# Nanobody mutations at the interface with a PqqD family protein

Target, a PqqD family protein from Acidobacteriota (possibly a single domain): MYEVSTGVRSTRNEDGGIVLDIDHGQMFRLNPVGALILESLAKGSTETEIAKEISRQYSISEEMAAADVREFLGSLEQHKLVRAQQREKVS

Starting nanobody (VHH), numbered sequentially along the chain: EVQLVESGGGLVQAGGSLRLSCVASGILLTISDMAWYRQPPGNERDWVATIFLSIKDYADSVKGRFTVSRDNAKNTLYLQMNSLEPEDTATYYCWDLFAGIWGQGTLVTVSS

Structure prediction before any mutation:
Amino acid sequence: MYEVSTGVRSTRNEDGGIVLDIDHGQMFRLNPVGALILESLAKGSTETEIAKEISRQYSISEEMAAADVREFLGSLEQHKLVRAQQREKVS
Amino acid sequence: EVQLVESGGGLVQAGGSLRLSCVASGILLTISDMAWYRQPPGNERDWVATIFLSIKDYADSVKGRFTVSRDNAKNTLYLQMNSLEPEDTATYYCWDLFAGIWGQGTLVTVSS
């Protein structure tokens, strides 16, 4: 499960979103779907909950929405805007 | 550094087809809302098509004729243009919303 990185802030409106990476001094733009995903994650929604919301709002199957959410979050992780939760993995 | 490079433009007769490519570097295409725009001679830049993950959208003027797609392994965005009309003549640009950058553009000329 992913969480928003500590130094990252975001805002959302009906036209999309802005992501500030404070630690690296960068600003990024997201479309409405991407902004919804990131905002929902920041509010504590699970990937499954986010996929159901996307499926409902954009009239795509839950399976397709889940794949899209997984792919998007993986891309955000590669750009260091989200990270995997480490406290839930005790080894 | 994020860069976008378009290619595939050229001269084509009305009714013909072209496929444009936009190769991205410095960014994963899957993070961004990617779009094609076009600028007809003497006019402003107009939106053509958008792709984000599995979601695609098209301007009414190109629906049924143009298809946007991507190849994640090559980090490349495509625009397949069929049934071309002289009104499709323009410089075509790829746009990356996430980083807020444009490509250099590729000229498409459709002769009557």

All structures and binding outcomes below were computational estimates, and none was measured.

## The three CDR loops

The first candidate carried F52W in CDR2, which greatly diminished predicted binding. The binder's F52 had rested against target N31, V33, G34 and F72, whereas with tryptophan the complex could not be modelled reliably. The larger double ring may have been too bulky for this site. The starting design remained the parent sequence.

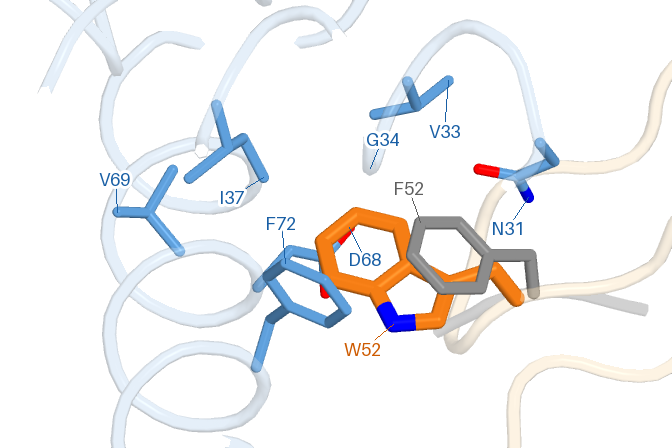
F52W near target N31, V33, G34 and F72, with the old side chain in gray, the new one in orange and target residues in blue. Each close-up shows one of several predicted models, with close polar atoms joined by dashes; the text goes by what most predictions agree on, which may be fewer bonds.

The binder with A99E, in CDR3, was expected to bind more avidly than the parent sequence. Alanine had only grazed target R29, while glutamate lay against F28 on the same target strand. No salt bridge to R29 appeared, so the benefit plausibly came from the longer side chain reaching the aromatic ring. A99E was carried forward.

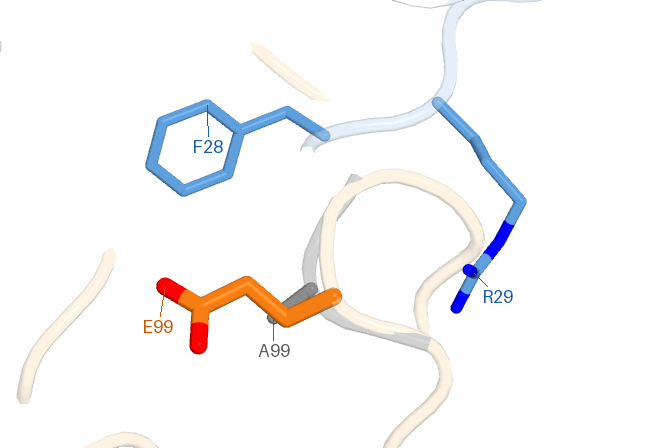
A99E with target F28 and R29.

The I27R mutation in CDR1 sharply reduced predicted affinity. Isoleucine had made marginal contact with target H79, and arginine found no stable partner. The neighbouring binder residue L28 also lost its contacts with target S75 and Q78. The long, charged side chain may have unsettled the loop, although these contacts alone did not account for so large a drop. The mutation was discarded.

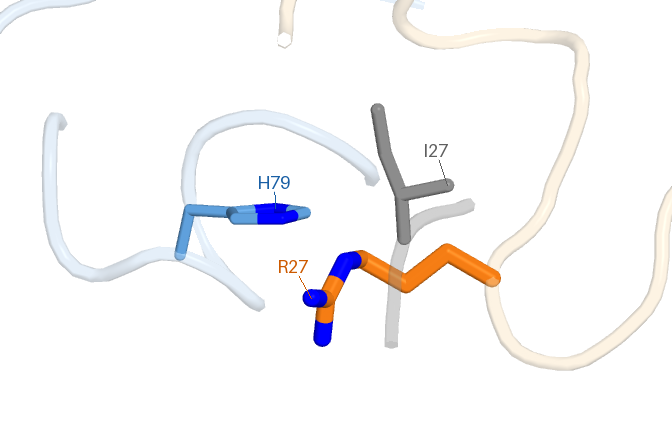
I27R with target H79.

## CDR2 and the target helices

Next, I55E was examined in CDR2, and modelled binding was much diminished. The binder's I55 had contacted target V33 and Y58, but the glutamate candidate had no dependable placement on the target. A carboxylate would probably have shed water against this largely nonpolar patch without a compensating interaction. The parent sequence was kept.

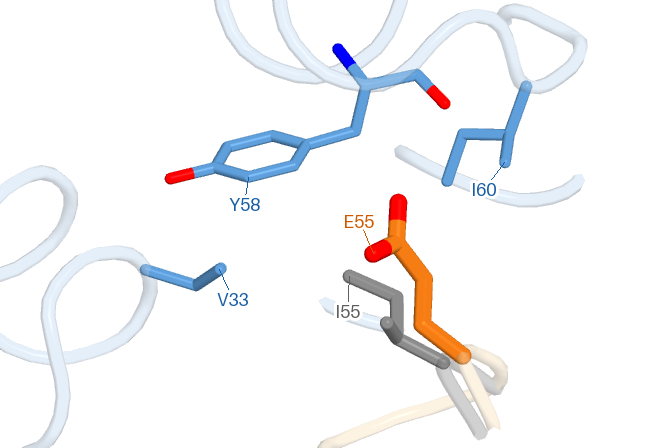
I55E laid onto the earlier design's pose, with target V33, Y58 and I60.

With F52G, the binder was predicted to bind far less avidly than the parent sequence. Glycine removed the ring that had spanned target N31, V33, G34 and F72, and no credible binding mode emerged. Together with the tryptophan result, this suggested that the site needed filling but had little spare room. F52 was retained.

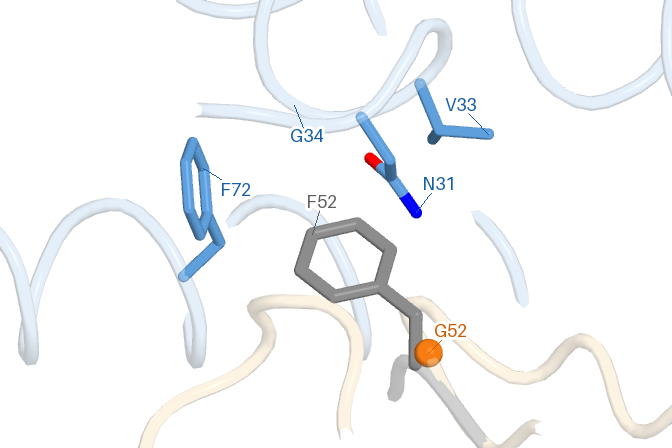
F52G superposed on the earlier design's pose, with target N31, V33, G34 and F72.

The I55F mutation enhanced predicted affinity. Phenylalanine preserved the contacts with target V33 and Y58 and extended to I60. In CDR1, the binder's I27 also settled against target H79, and its L28 gained a backbone hydrogen bond to that residue. A larger hydrophobic group probably covered the nonpolar patch more fully, which was consistent with the poor showing of glutamate. The parent sequence became A99E/I55F.

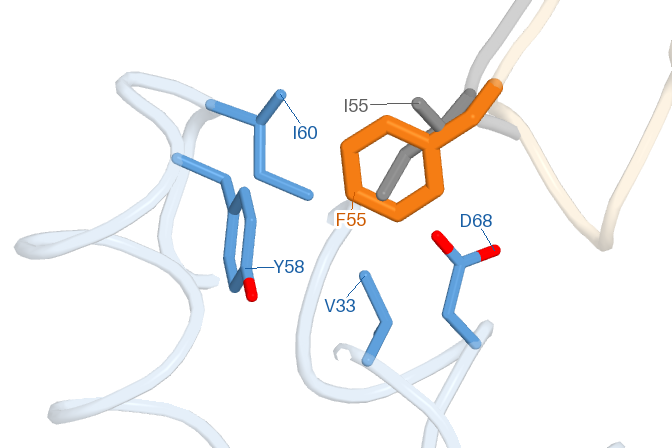
I55F with target V33, Y58, I60 and D68.

Another CDR2 candidate introduced L53Y, which severely weakened predicted binding. The binder's L53 had sat against D68, E71 and F72 along one target helix, and with tyrosine the position of the binder became uncertain. A rigid ring tipped with a hydroxyl may not have fitted the space that leucine occupied. The mutation was not adopted.

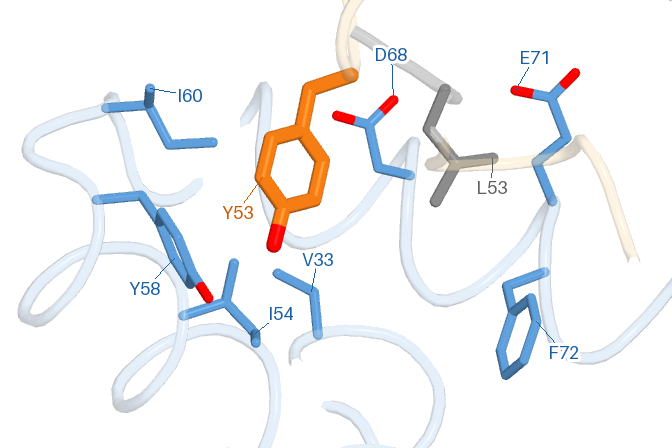
L53Y with surrounding target residues, including D68, E71 and F72.

## CDR1 and CDR3 near target N31 and H79

The binder carrying I31T in CDR1 was expected to bind much less avidly than the parent sequence. Its isoleucine had nestled against target S75, L76 and H79, whereas threonine yielded no trustworthy complex. Threonine is also branched at the β-carbon but is smaller and polar, so it probably supplied too little hydrophobic surface. I31 was kept.

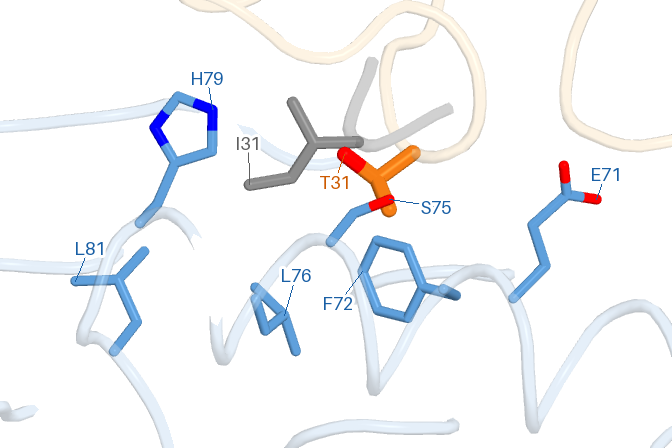
I31T laid onto the earlier design's pose, with target residues including S75, L76 and H79.

The D33Y mutation, also in CDR1, greatly reduced computed affinity. The binder's D33 had lain against target N31 and formed a hydrogen bond with it. No reliable arrangement was found with tyrosine, suggesting that a bulky aromatic group could not replace a compact carboxylate beside the asparagine. The parent sequence was unchanged.

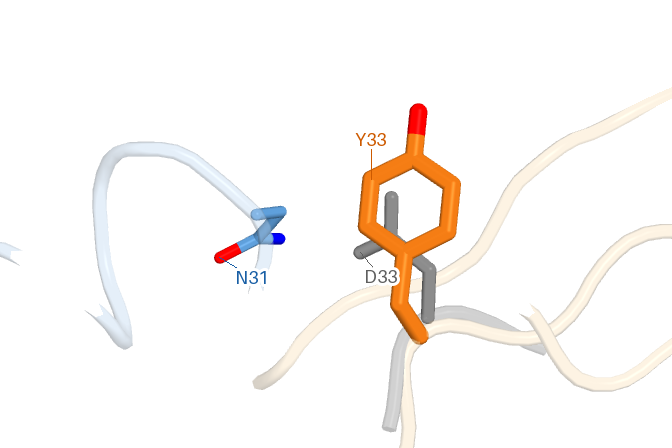
D33Y superposed on the earlier design's pose, with target N31.

D33E was then examined at the same position, and predicted binding was enhanced. Glutamate made the same contact and hydrogen bond with target N31 as aspartate had, so no new partner explained the gain. The extra methylene may have let the carboxylate approach with better geometry. The mutation was retained, giving the parent sequence A99E/I55F/D33E.

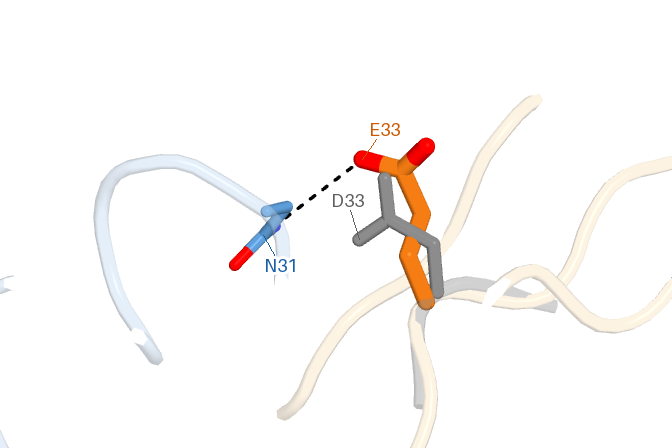
D33E with target N31.

The candidate with F98Q in CDR3 was predicted to bind far less avidly than the parent sequence. Phenylalanine had contacted target F28, L30 and L81, while its backbone formed a hydrogen bond with that of target R29. Glutamine kept only the F28 contact. The binder's E99 also lost target F28 and its L28 lost the backbone bond to H79, although its I31 gained contact with F72. The ring therefore appeared to anchor CDR3 in a hydrophobic site and hold it against the strand. F98 stayed in place.

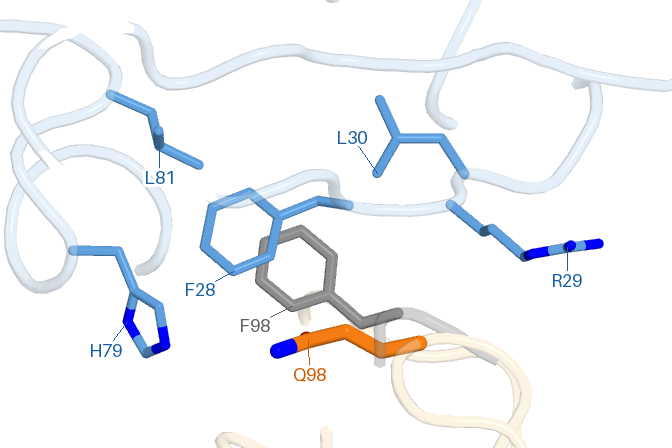
F98Q with target F28, R29, L30, H79 and L81.

The I27T mutation was essentially neutral with respect to predicted affinity. Threonine only brushed target H79, which isoleucine had contacted more fully. The binder's L28 lost both its contact and its backbone bond with H79, while F98 gained contact with that residue. Position 27 thus seemed to tolerate a small, uncharged replacement, unlike arginine. The parent sequence was retained.

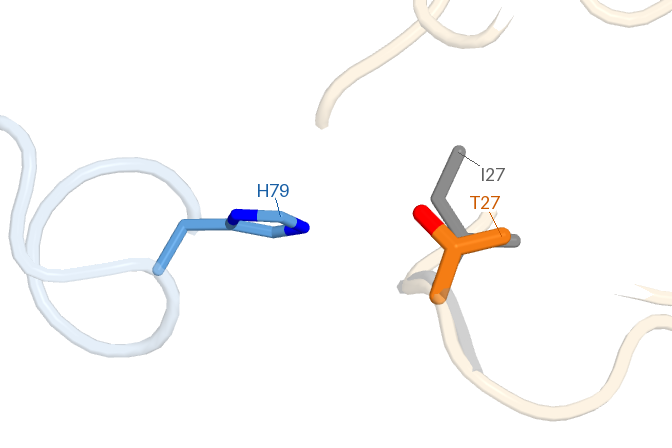
I27T with target H79.

When T30L was examined in CDR1, modelled binding was strongly diminished. The binder's T30 had rested on target E71 and formed a hydrogen bond with S75, whereas leucine scarcely reached either. The shifts of binder L28 and F98 around target H79 matched those in the neutral I27T candidate. The likelier cause was therefore the loss of a small hydroxyl-bearing residue suited to this polar stretch of helix. T30L was dropped.

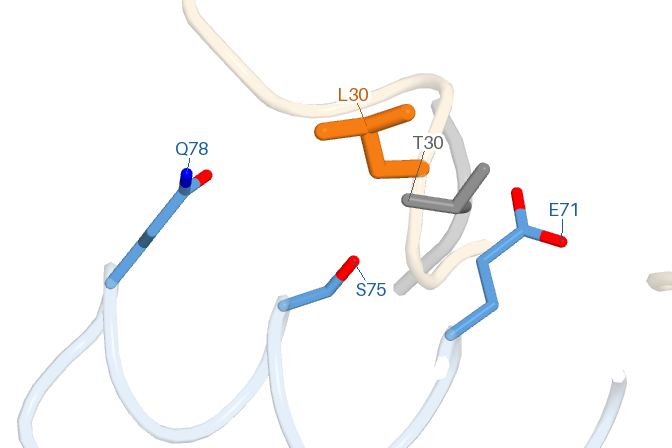
T30L with target E71, S75 and Q78.

## The interface around target F72 and N31

The binder with F52V was expected to bind far less avidly than the parent sequence. The contacts of phenylalanine with target N31, V33, G34 and F72 gave way to an unresolved binding mode. Valine was hydrophobic but presumably too short to span the site. With glycine and tryptophan also disfavored, the size and flat shape of F52 appeared important, and it was kept.

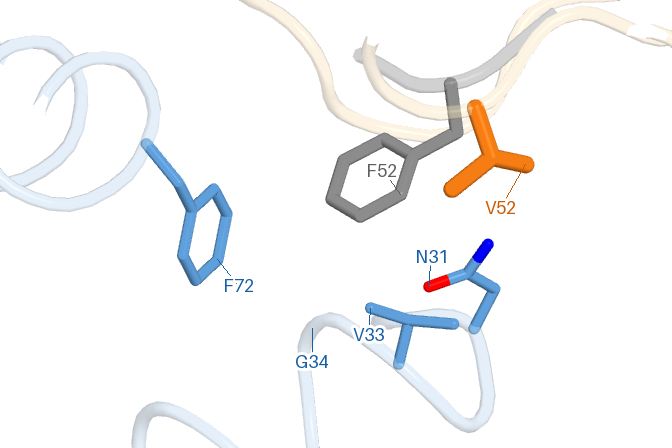
F52V laid onto the earlier design's pose, with target N31, V33, G34 and F72.

The I31M mutation reduced predicted affinity, though less severely than I31T had. Methionine still contacted target S75, L76 and H79. The binder's F98 gained contact with target L76, and its L28 lost the backbone bond to H79, a loss that had been tolerated with I27T. Methionine probably supplied the nonpolar bulk that threonine lacked, but fitted less snugly than the more rigid isoleucine. It was not carried forward.

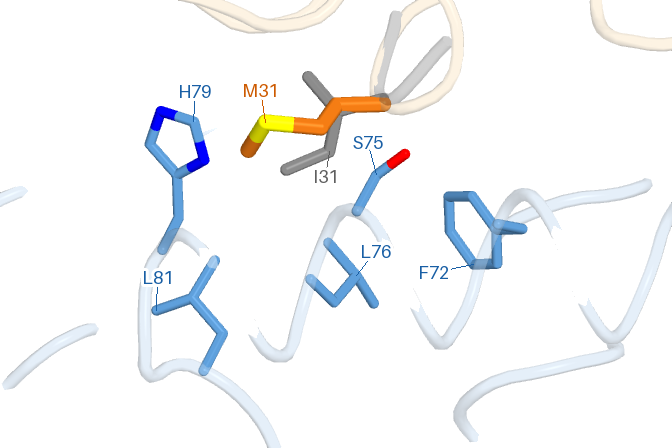
I31M with target F72, S75, L76, H79 and L81.

A further candidate carried E33H, and predicted binding was greatly diminished. The binder's E33 had formed a hydrogen bond with target N31, but the histidine complex could not be placed with any certainty. Histidine and tyrosine can both form hydrogen bonds, so their shared result suggested a preference for a carboxylate, a lack of room for a ring, or both. E33 was retained.

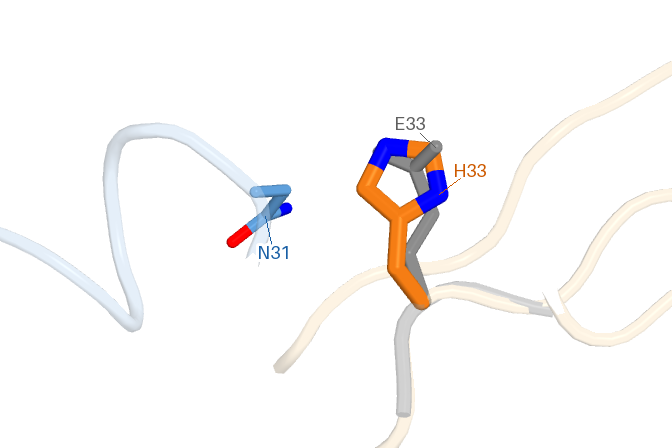
E33H superposed on the earlier design's pose, with target N31.

With L53I, the binder was predicted to bind much less avidly than the parent sequence. Leucine had contacted target D68, E71 and F72, yet its isomer produced no convincing complex. Because size and hydrophobicity were nearly unchanged, moving the branch closer to the backbone probably spoiled the fit or the loop conformation. As with tyrosine, shape seemed decisive, and L53 was kept.

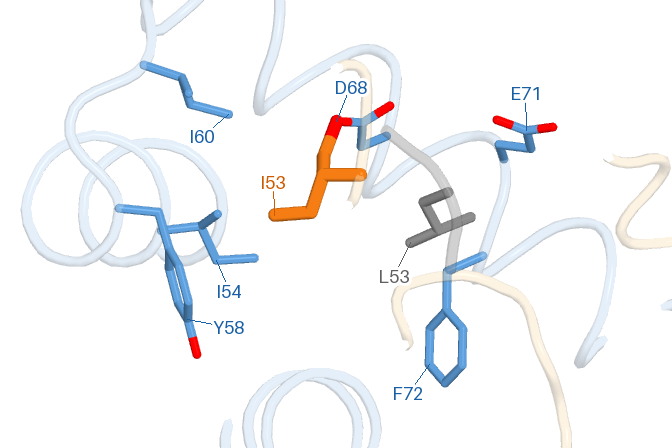
L53I with surrounding target residues, including D68, E71 and F72.

## The CDR1 edge

The L28R mutation left predicted affinity about the same. The binder's L28 had contacted target S75, Q78 and H79. Arginine gave up S75 but kept the other two contacts and the backbone bond to H79, and it added a hydrogen bond to Q78. The polar gain may have offset the lost contact at this end of the helix. The parent sequence was unchanged.

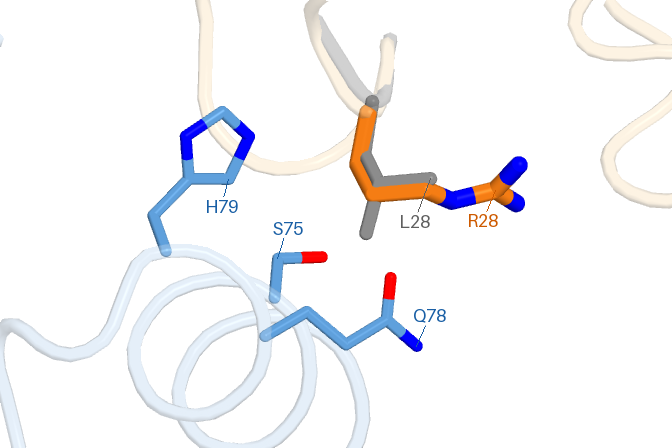
L28R with target S75, Q78 and H79.

G26S was also examined in CDR1, and modelled binding was essentially unaffected. Glycine had only skirted target H79, and serine made no lasting contact. The binder's L28 lost its contacts with target S75 and Q78 and its backbone bond to H79, while binder I27 reached Q78 and binder F98 reached H79. This edge apparently could exchange contacts at little cost. G26S was not adopted.

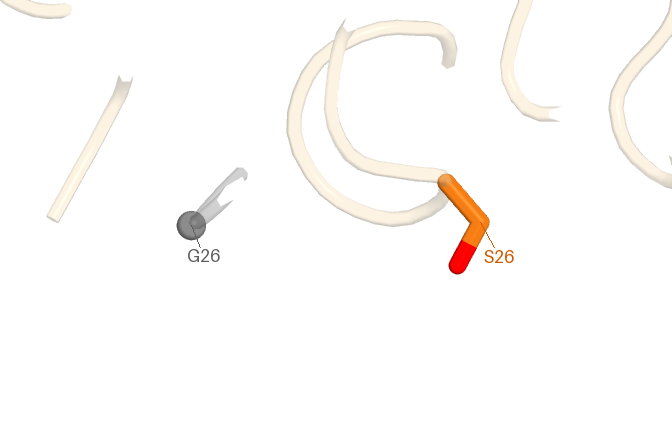
G26S with the old binder laid onto the new pose, where no target residue was close enough to be drawn.

## The overall interface

The best design combined D33E/I55F/A99E. It was predicted to bind far better than the starting nanobody, and its interface was modelled with confidence.

Final sequence: EVQLVESGGGLVQAGGSLRLSCVASGILLTISEMAWYRQPPGNERDWVATIFLSFKDYADSVKGRFTVSRDNAKNTLYLQMNSLEPEDTATYYCWDLFEGIWGQGTLVTVSS

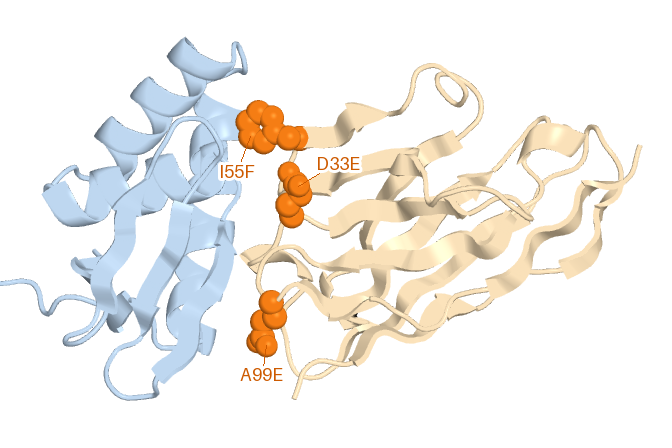
The whole final complex, with the target in pale blue, the binder in pale orange and the side chains that differ from the start as orange spheres.

The predictions favored closely fitted hydrophobic side chains at the main anchors. These were binder F52 over target V33, G34 and F72, binder L53 against the D68–F72 stretch, binder I31 beside target L76, and binder F98 against target F28, L30 and L81. Binder position 55 preferred a large nonpolar ring able to cover target V33, Y58 and I60.

Among polar residues, the predictions favored a carboxylate at binder position 33 facing target N31, with glutamate ahead of aspartate. They also favored threonine at position 30 for its hydrogen bond to target S75, and glutamate over alanine at position 99 beside target F28. Further modelled contacts were never varied: binder S54 formed hydrogen bonds with target D68, framework R70 and N72 made a salt bridge and a hydrogen bond with target E71, and binder L97 lay along target R29–N31.

Binder positions 26–28 accepted some changes without predicted gain, although arginine at 27 was strongly disfavored. The predictions also argued against resizing or reshaping the side chains at 31, 52 and 53, placing a ring at 33 or leucine at 30, and introducing polar or acidic groups at the hydrophobic positions 31, 55 and 98.